Substitutions in a nanobody against a restriction-modification specificity protein

The target is a type I restriction modification DNA specificity domain-containing protein from Methylococcaceae.

Target sequence: MKLLKQIATIRAGHPFRGKIEEDPNGNARVIQMKDVDAERGVNWDSLVVTDLPGKKQPDWLKPGDLLFAARGNRNFALLLEEVPFDTVLSPHFFHLTVKREAKVLPGFLAWQVNQEPIQQYLQKSSHGSQVQAIGRQELENMALAIPPLEKQHAIVALNKTWQQQLRVMVALTDNMQRTMTGITRQLLRDN

Starting nanobody, numbered sequentially along its chain: EVQLVESGGGLVQTGDSLRLSCAASGSLDGLIEAAWFRQAPGKQRELVARVSSKGGTFYADFAKVRFTISRDTAKQTVYLQMSSLRPEDTAVYYCAVGVGGRNYWGQGTQVTVSS

A model of the two together, with the target as the first chain:
């Protein structure tokens, strides 16, 4: 068992002062909680573009990084296999980067964080009565099982297949719901 | 899968203009942005300009006055109009597009600006 702080660097999301003001010509995109779903991933089309003032380089996301949703209905990790240029996380997230020497695949880390033993730890560690909030210390002290890389690769491959099937099923459900809504509106209008 | 082909590079004199083109094949459904980057010998690749799918633009400081990025949505083509070229603009210029969070890159086109 290893602690998350031994496996990954953990950074807070970008510290915004107040509302994030939209600027179509801004220098950055921001991932907010409304843009992220544990099963569907990031809605890239909905990211706000804003201007990040100051001389300090923002904590830009890179391909292979993870986000951790520290607040919301559910705490979870997502692997960012690709990410638009000049993108940051809002403060509701932690930015995770797997250390090179850790011998941990980023996809395996995301998968294990989302499994029941870790989710039970997160539920017991959360603050607040209605919104699950996970602090840095609780995240750092998350204990992970790290099997050999061969087993990690196998689990990641299996999970990719499962996630692909799940996305297809969700898309079909959404289309069926839109169809039923349209039929219902037409029937009500005809009478 | 998206493939990108750049054209319009070449050898020019200081003060000249060039227009780079980047033609995309494949579907751009879910396009987030298109961009131009450049890499001079011995330096890191750097952003020149980008244009979002909604038309917002952003330029690196060195490009703000002299370069213009644009798109032709019907032709699936991205342009970089470069004016008042200087020897320090000598680099390989790369086209990139972001589609559904994934970035695609062209092979690059050489721009060389002589004194």

Every structure here is a prediction, and every binding outcome is computed from those structures rather than measured.

1. Problem: In the binder's CDR2, Gly56 grazes target Pro24 and Asn25, and Phe58 rests against target Asn27. What is the expected outcome of changing glycine 56 to tyrosine and phenylalanine 58 to alanine? Solution: Probably greatly diminished binding, with no reliable placement on the target. Added bulk at 56, the missing ring at 58, or both could be responsible.

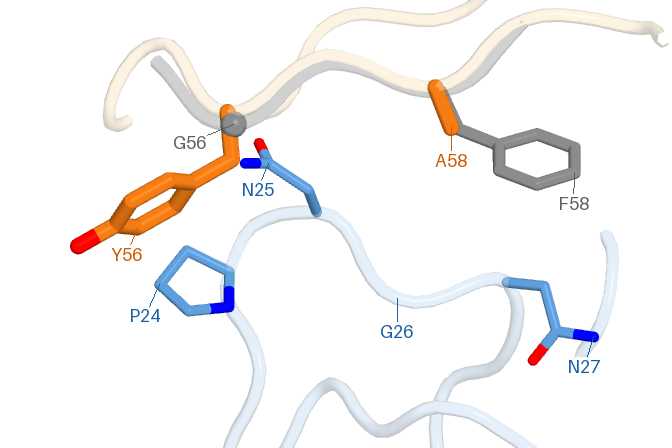
Glycine 56 to tyrosine and phenylalanine 58 to alanine are laid onto the earlier pose, with old side chains gray, new ones orange and target Pro24 through Asn27 blue. The close-ups each come from a single predicted structure, whose polar contacts are dashed; the text goes by what most predictions agree on, which may be fewer bonds.

2. Problem: The backbones of binder Thr57 (CDR2) and Gly101 (CDR3) hydrogen-bond to target Asn25 and Val83, respectively. What happens to binding with threonine 57 to serine and glycine 101 to serine? Solution: It likely goes down, and the pose becomes uncertain. Serine could make either backbone bond, so altered loop shape may be the cause.

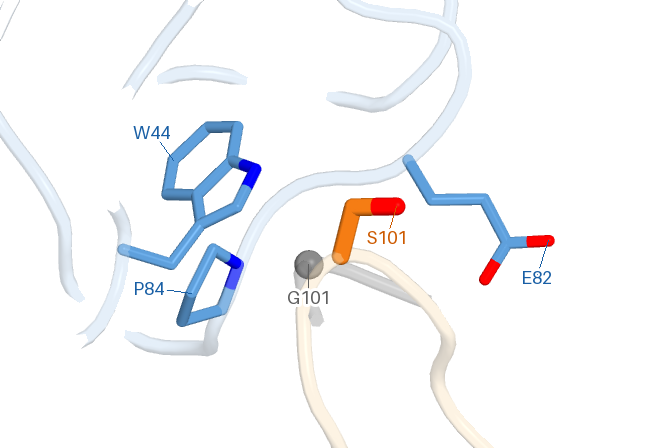
Glycine 101 to serine, with target Trp44, Glu82 and Pro84.

3. Problem: Binder Arg50 (CDR2) forms a salt bridge with target Asp86 and hydrogen-bonds to Asn27's backbone. Binder Asn103 (CDR3) hydrogen-bonds to the target's Val83 backbone and touches Phe85. Does swapping arginine 50 to glutamine and asparagine 103 to histidine change the hold? Solution: Yes, the predicted hold is far weaker, with no settled pose. Glutamine cannot keep the salt bridge, though either substitution may contribute.

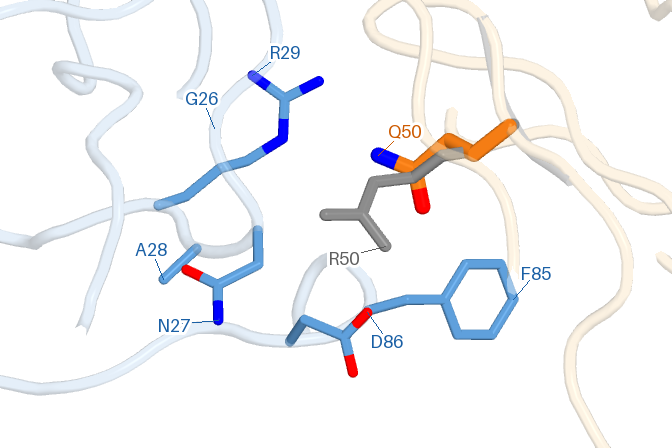
Arginine 50 to glutamine on the earlier pose, near target Asn27, Arg29, Phe85 and Asp86.

4. Problem: In CDR2, Ser52 brushes target Arg29, while Gly56 brushes target Pro24 and Asn25. How would you describe the impact of serine 52 to valine with glycine 56 to serine? Solution: Strongly negative, most likely, and no dependable complex emerges. Such faint contacts do not explain the loss, but the loop may need glycine's flexibility.

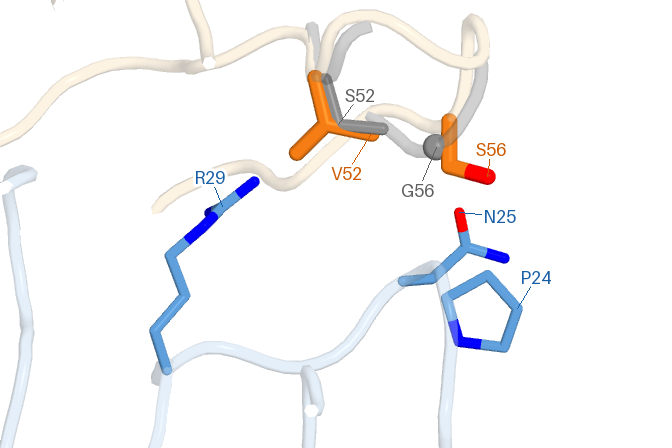
Serine 52 to valine and glycine 56 to serine, with target Pro24, Asn25 and Arg29.

5. Problem: Leu31, in CDR1, has no consistent contact with the target. What happens to affinity on changing leucine 31 to phenylalanine? Solution: Predicted affinity rises, and this mutant replaces the starting nanobody as the working design. Phe31 only skims target Asp45, while binder Ile32 stops packing against target Arg29. The contacts offer no clear explanation, although the ring might reposition CDR1.

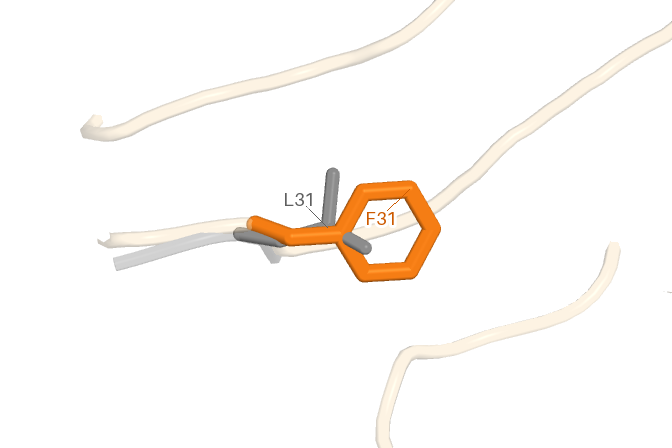
Leucine 31 to phenylalanine, with no target residue near enough to draw.

6. Problem: In the working design, Gly100 of CDR3 lightly touches target Trp44. Before glycine 100 to valine goes on an order sheet, does it hurt binding? Solution: Yes, predicted binding suffers badly, and the binder's placement is unreliable. A branched side chain may crowd the loop or prevent a turn that glycine allows.

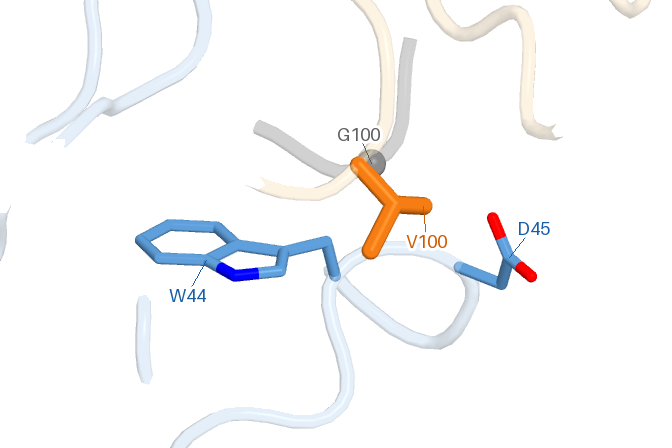
Glycine 100 to valine, with target Trp44 and Asp45.

7. Problem: Binder Phe58 lies against target Asn27. What is the expected outcome of phenylalanine 58 to serine? Solution: Probably much weaker binding, without a convincing pose. This lone substitution suggests that the ring supplies a packing surface that small, polar serine cannot.

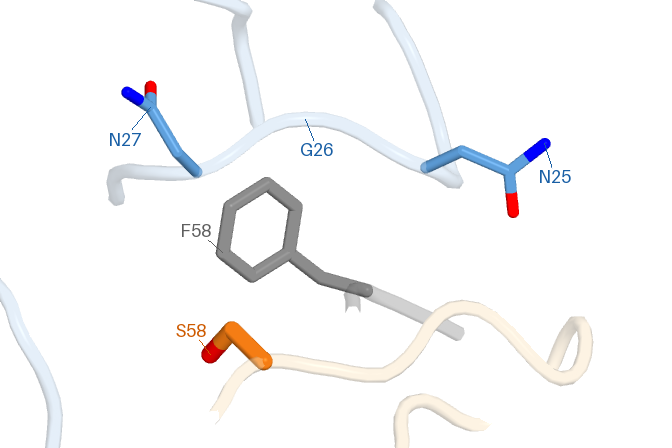
Phenylalanine 58 to serine, with target Asn25, Gly26 and Asn27.

8. Problem: In CDR1, Phe31 skims target Asp45, and Ile32 sits against target Trp44 and Asp45. What happens to binding with phenylalanine 31 to tyrosine and isoleucine 32 to proline? Solution: It likely drops steeply, leaving the pose unresolved. Proline may distort the loop and remove isoleucine's packing, but its effect cannot be separated from tyrosine's.

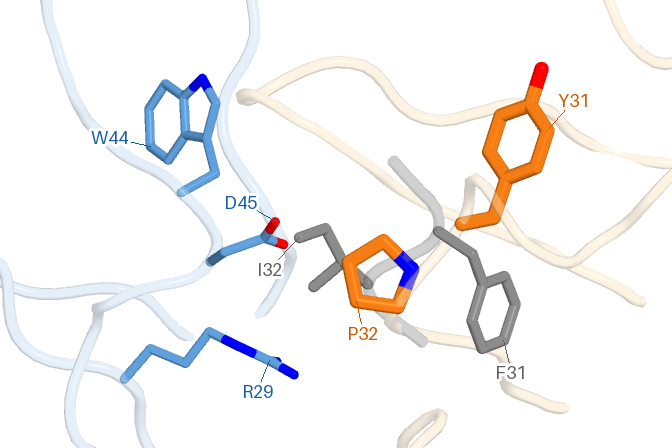
Phenylalanine 31 to tyrosine and isoleucine 32 to proline on the earlier pose, with target Arg29, Trp44 and Asp45.

9. Problem: Binder Thr57 hydrogen-bonds through its backbone to target Asn25. If we swap threonine 57 to leucine, does the binder hold on any differently? Solution: Yes, it is predicted to lose much of its hold and finds no definite position. A backbone bond alone does not explain this. Perhaps threonine's branching next to the backbone, absent in both leucine and serine, steadies this stretch.

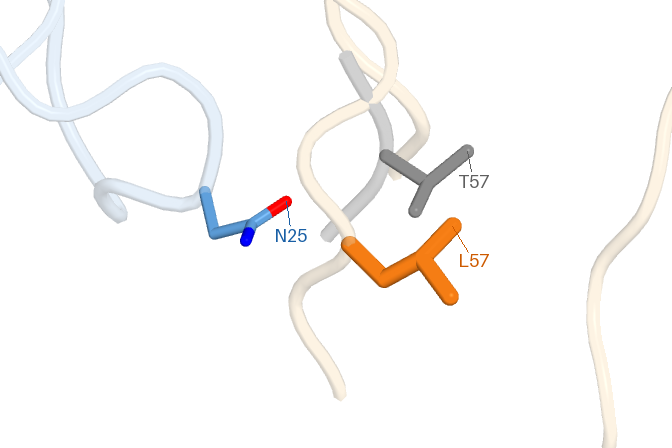
Threonine 57 to leucine, with target Asn25.

10. Problem: Ala96, at the base of CDR3, nestles against target Phe85. How would you describe the impact of alanine 96 to aspartate? Solution: Very negative, most likely, with no trustworthy pose. Burying a charge beside a hydrophobic ring is probably costly.

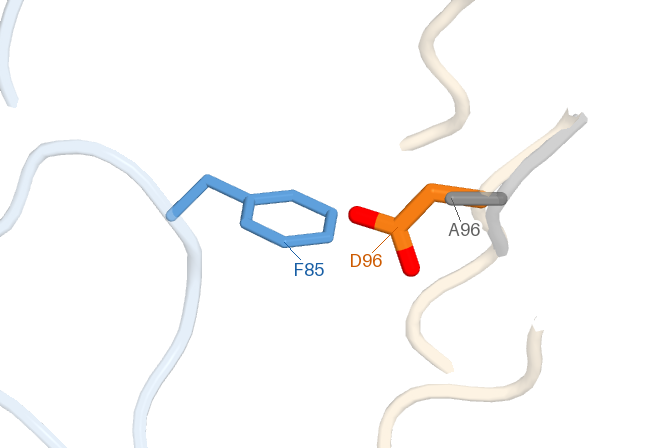
Alanine 96 to aspartate on the earlier pose, with target Phe85.

11. Problem: Binder Asn103 hydrogen-bonds to the target's Val83 backbone and leans on Phe85. What happens to affinity with asparagine 103 to threonine? Solution: Computed affinity falls sharply, and the complex is poorly defined. Threonine is also polar, but may be too short to reach that backbone.

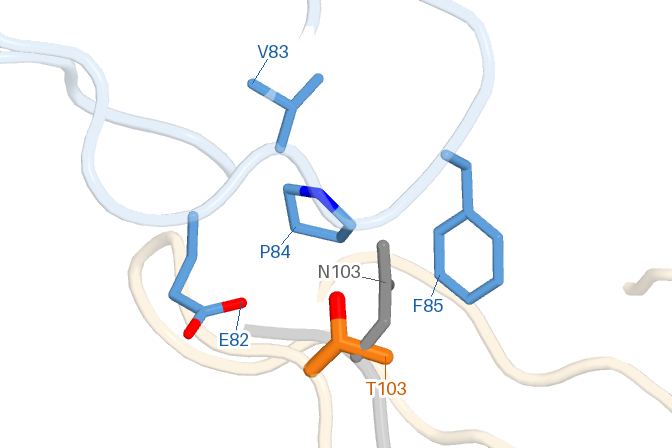
Asparagine 103 to threonine, with target Glu82 through Phe85.

12. Problem: The ring of binder Phe58 meets target Asn27. Would phenylalanine 58 to glutamate hurt binding? Solution: Yes, modelled binding suffers severely, and no clear pose remains. Losing the ring may be enough, as with serine, and a negative charge near target Asp86 could add repulsion.

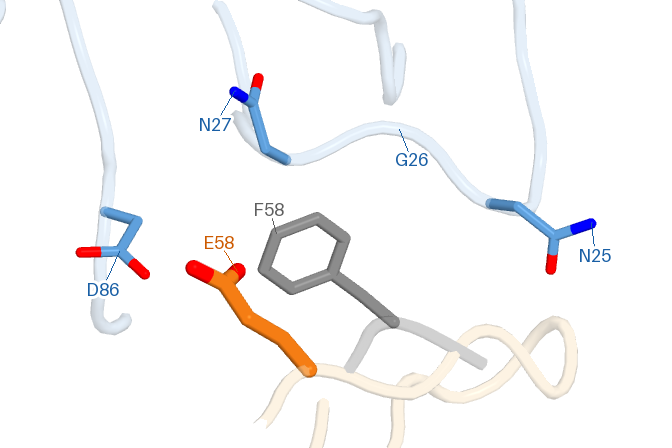
Phenylalanine 58 to glutamate, with target Asn25, Gly26, Asn27 and Asp86.

13. Problem: The side chain of binder Asn103 engages both the Val83 backbone and Phe85 of the target. What outcome do you expect from asparagine 103 to glycine? Solution: Probably far poorer binding, with an uncertain placement. Glycine has no side chain for either interaction and may also loosen CDR3.

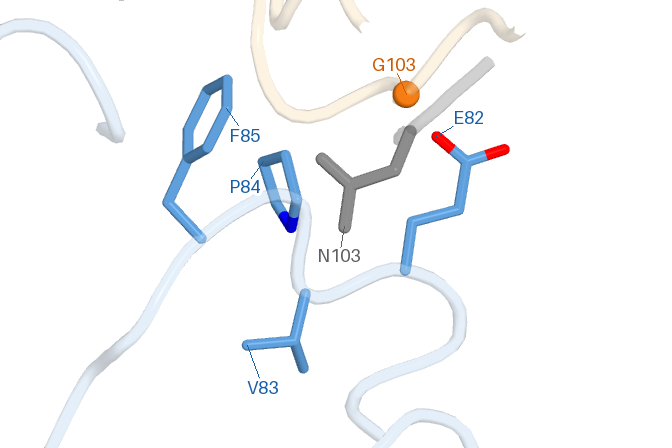
Asparagine 103 to glycine, with target Glu82 through Phe85.

14. Problem: Binder Phe58 contacts target Asn27, while Gly98 in CDR3 has no regular partner on the target. What happens to binding with phenylalanine 58 to tyrosine and glycine 98 to phenylalanine? Solution: It likely goes up greatly, and both substitutions join Phe31 in the working design. Tyr58 retains the Asn27 contact, and Phe98 settles against target Trp44, Glu82, Val83 and Pro84. Binder Gly101 loses its backbone bond to Val83, and binder Arg102 its packing against Glu82. Covering this partly hydrophobic patch with a ring plausibly outweighs those losses, though neither substitution is tested alone.

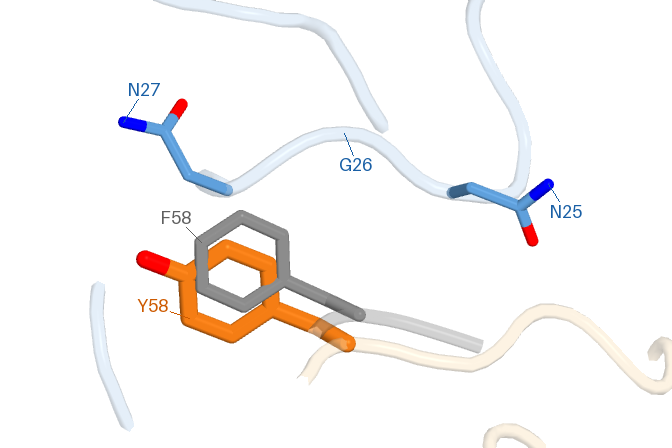
Phenylalanine 58 to tyrosine, with target Asn25, Gly26 and Asn27.

15. Problem: Binder Tyr58 now rests on target Asn27. If we swap tyrosine 58 to aspartate, does the hold change? Solution: Yes, the expected hold is far weaker, with no credible pose. As with serine and glutamate, the missing aromatic surface is the likely cause.

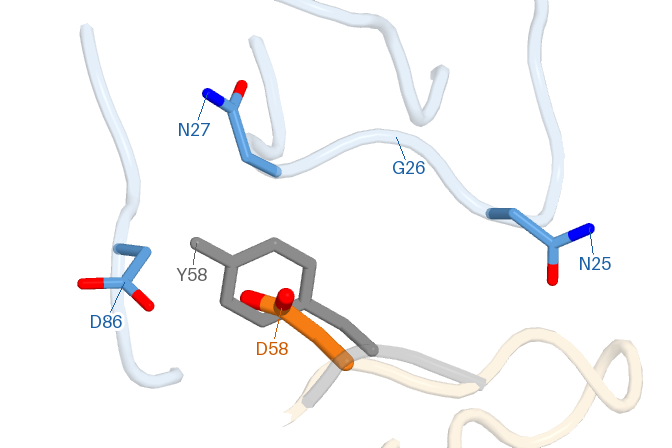
Tyrosine 58 to aspartate, with target Asn25, Gly26, Asn27 and Asp86.

16. Problem: Lys54 in CDR2 grazes target Asp45. Binder Asn103 hydrogen-bonds to target Glu82 and Val83 and touches Phe85. How would you describe the impact of lysine 54 to arginine with asparagine 103 to tyrosine? Solution: Negative, most likely, despite new contacts. Arg54 forms a salt bridge with target Glu22 and a hydrogen bond to Asp45's backbone. Tyr103 keeps the Glu82 bond, lies against target Pro84 and Phe85, and bonds to Phe85's backbone instead of Val83's. Binder Arg102 regains Glu82, but binder Glu33 loses its hydrogen bond to Phe85, and Ala96 its packing there. The bulky tyrosine may disturb the fit around Phe85, although Arg54 could share the blame.

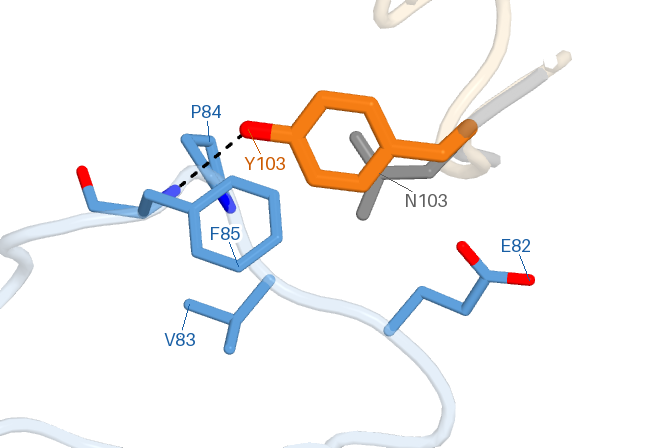
Asparagine 103 to tyrosine, with target Glu82 through Phe85.

17. Problem: Binder Tyr58 and Ala96 touch target Asn27 and Phe85, respectively. What happens to affinity with tyrosine 58 to aspartate and alanine 96 to valine? Solution: Predicted affinity falls steeply, and the pose is indeterminate. Asp58 alone already does this, so valine's effect remains unknown.

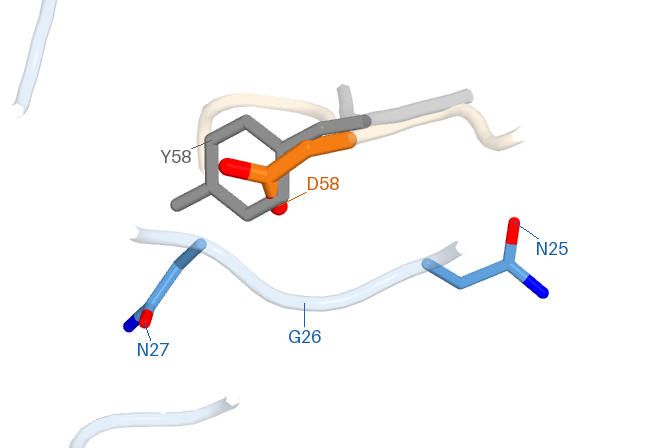
Tyrosine 58 to aspartate, with target Asn25, Gly26 and Asn27.

The best design is mutant 14, carrying leucine 31 to phenylalanine, phenylalanine 58 to tyrosine and glycine 98 to phenylalanine. Its interface is confidently modelled, and its predicted binding is far better than the starting nanobody's.

Final sequence: EVQLVESGGGLVQTGDSLRLSCAASGSLDGFIEAAWFRQAPGKQRELVARVSSKGGTYYADFAKVRFTISRDTAKQTVYLQMSSLRPEDTAVYYCAVFVGGRNYWGQGTQVTVSS

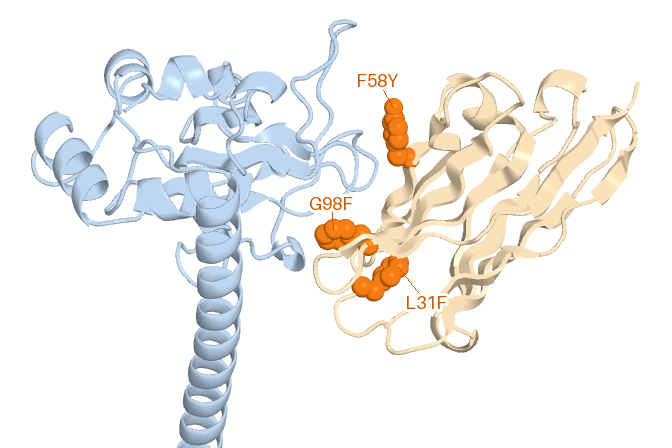
The final complex, with the target pale blue, the binder pale orange and side chains that differ from the start as orange spheres.

The predictions favor a binder that surrounds target Phe85 with the framework aromatics Phe37 and Trp105, a small, uncharged Ala96, and Asn103, whose amide also reaches the target's Val83 backbone. They favor an aromatic ring at binder position 58 against target Asn27. Phe98, introduced together with Tyr58, covers target Trp44 and Glu82 through Pro84, and Phe31 appears to help indirectly. The best design also keeps binder Ile32 against target Trp44 and Asp45, and pairs binder Glu33 with target Arg29 and binder Arg50 with target Asp86.

On the binder, the predictions argue against small or acidic residues at 58, aspartate at 96, valine at 100, leucine in place of Thr57 and shorter side chains at 103. Replacing Ile32, Arg50, Ser52, Gly56 or Gly101 also looks risky, though that evidence comes only from paired substitutions.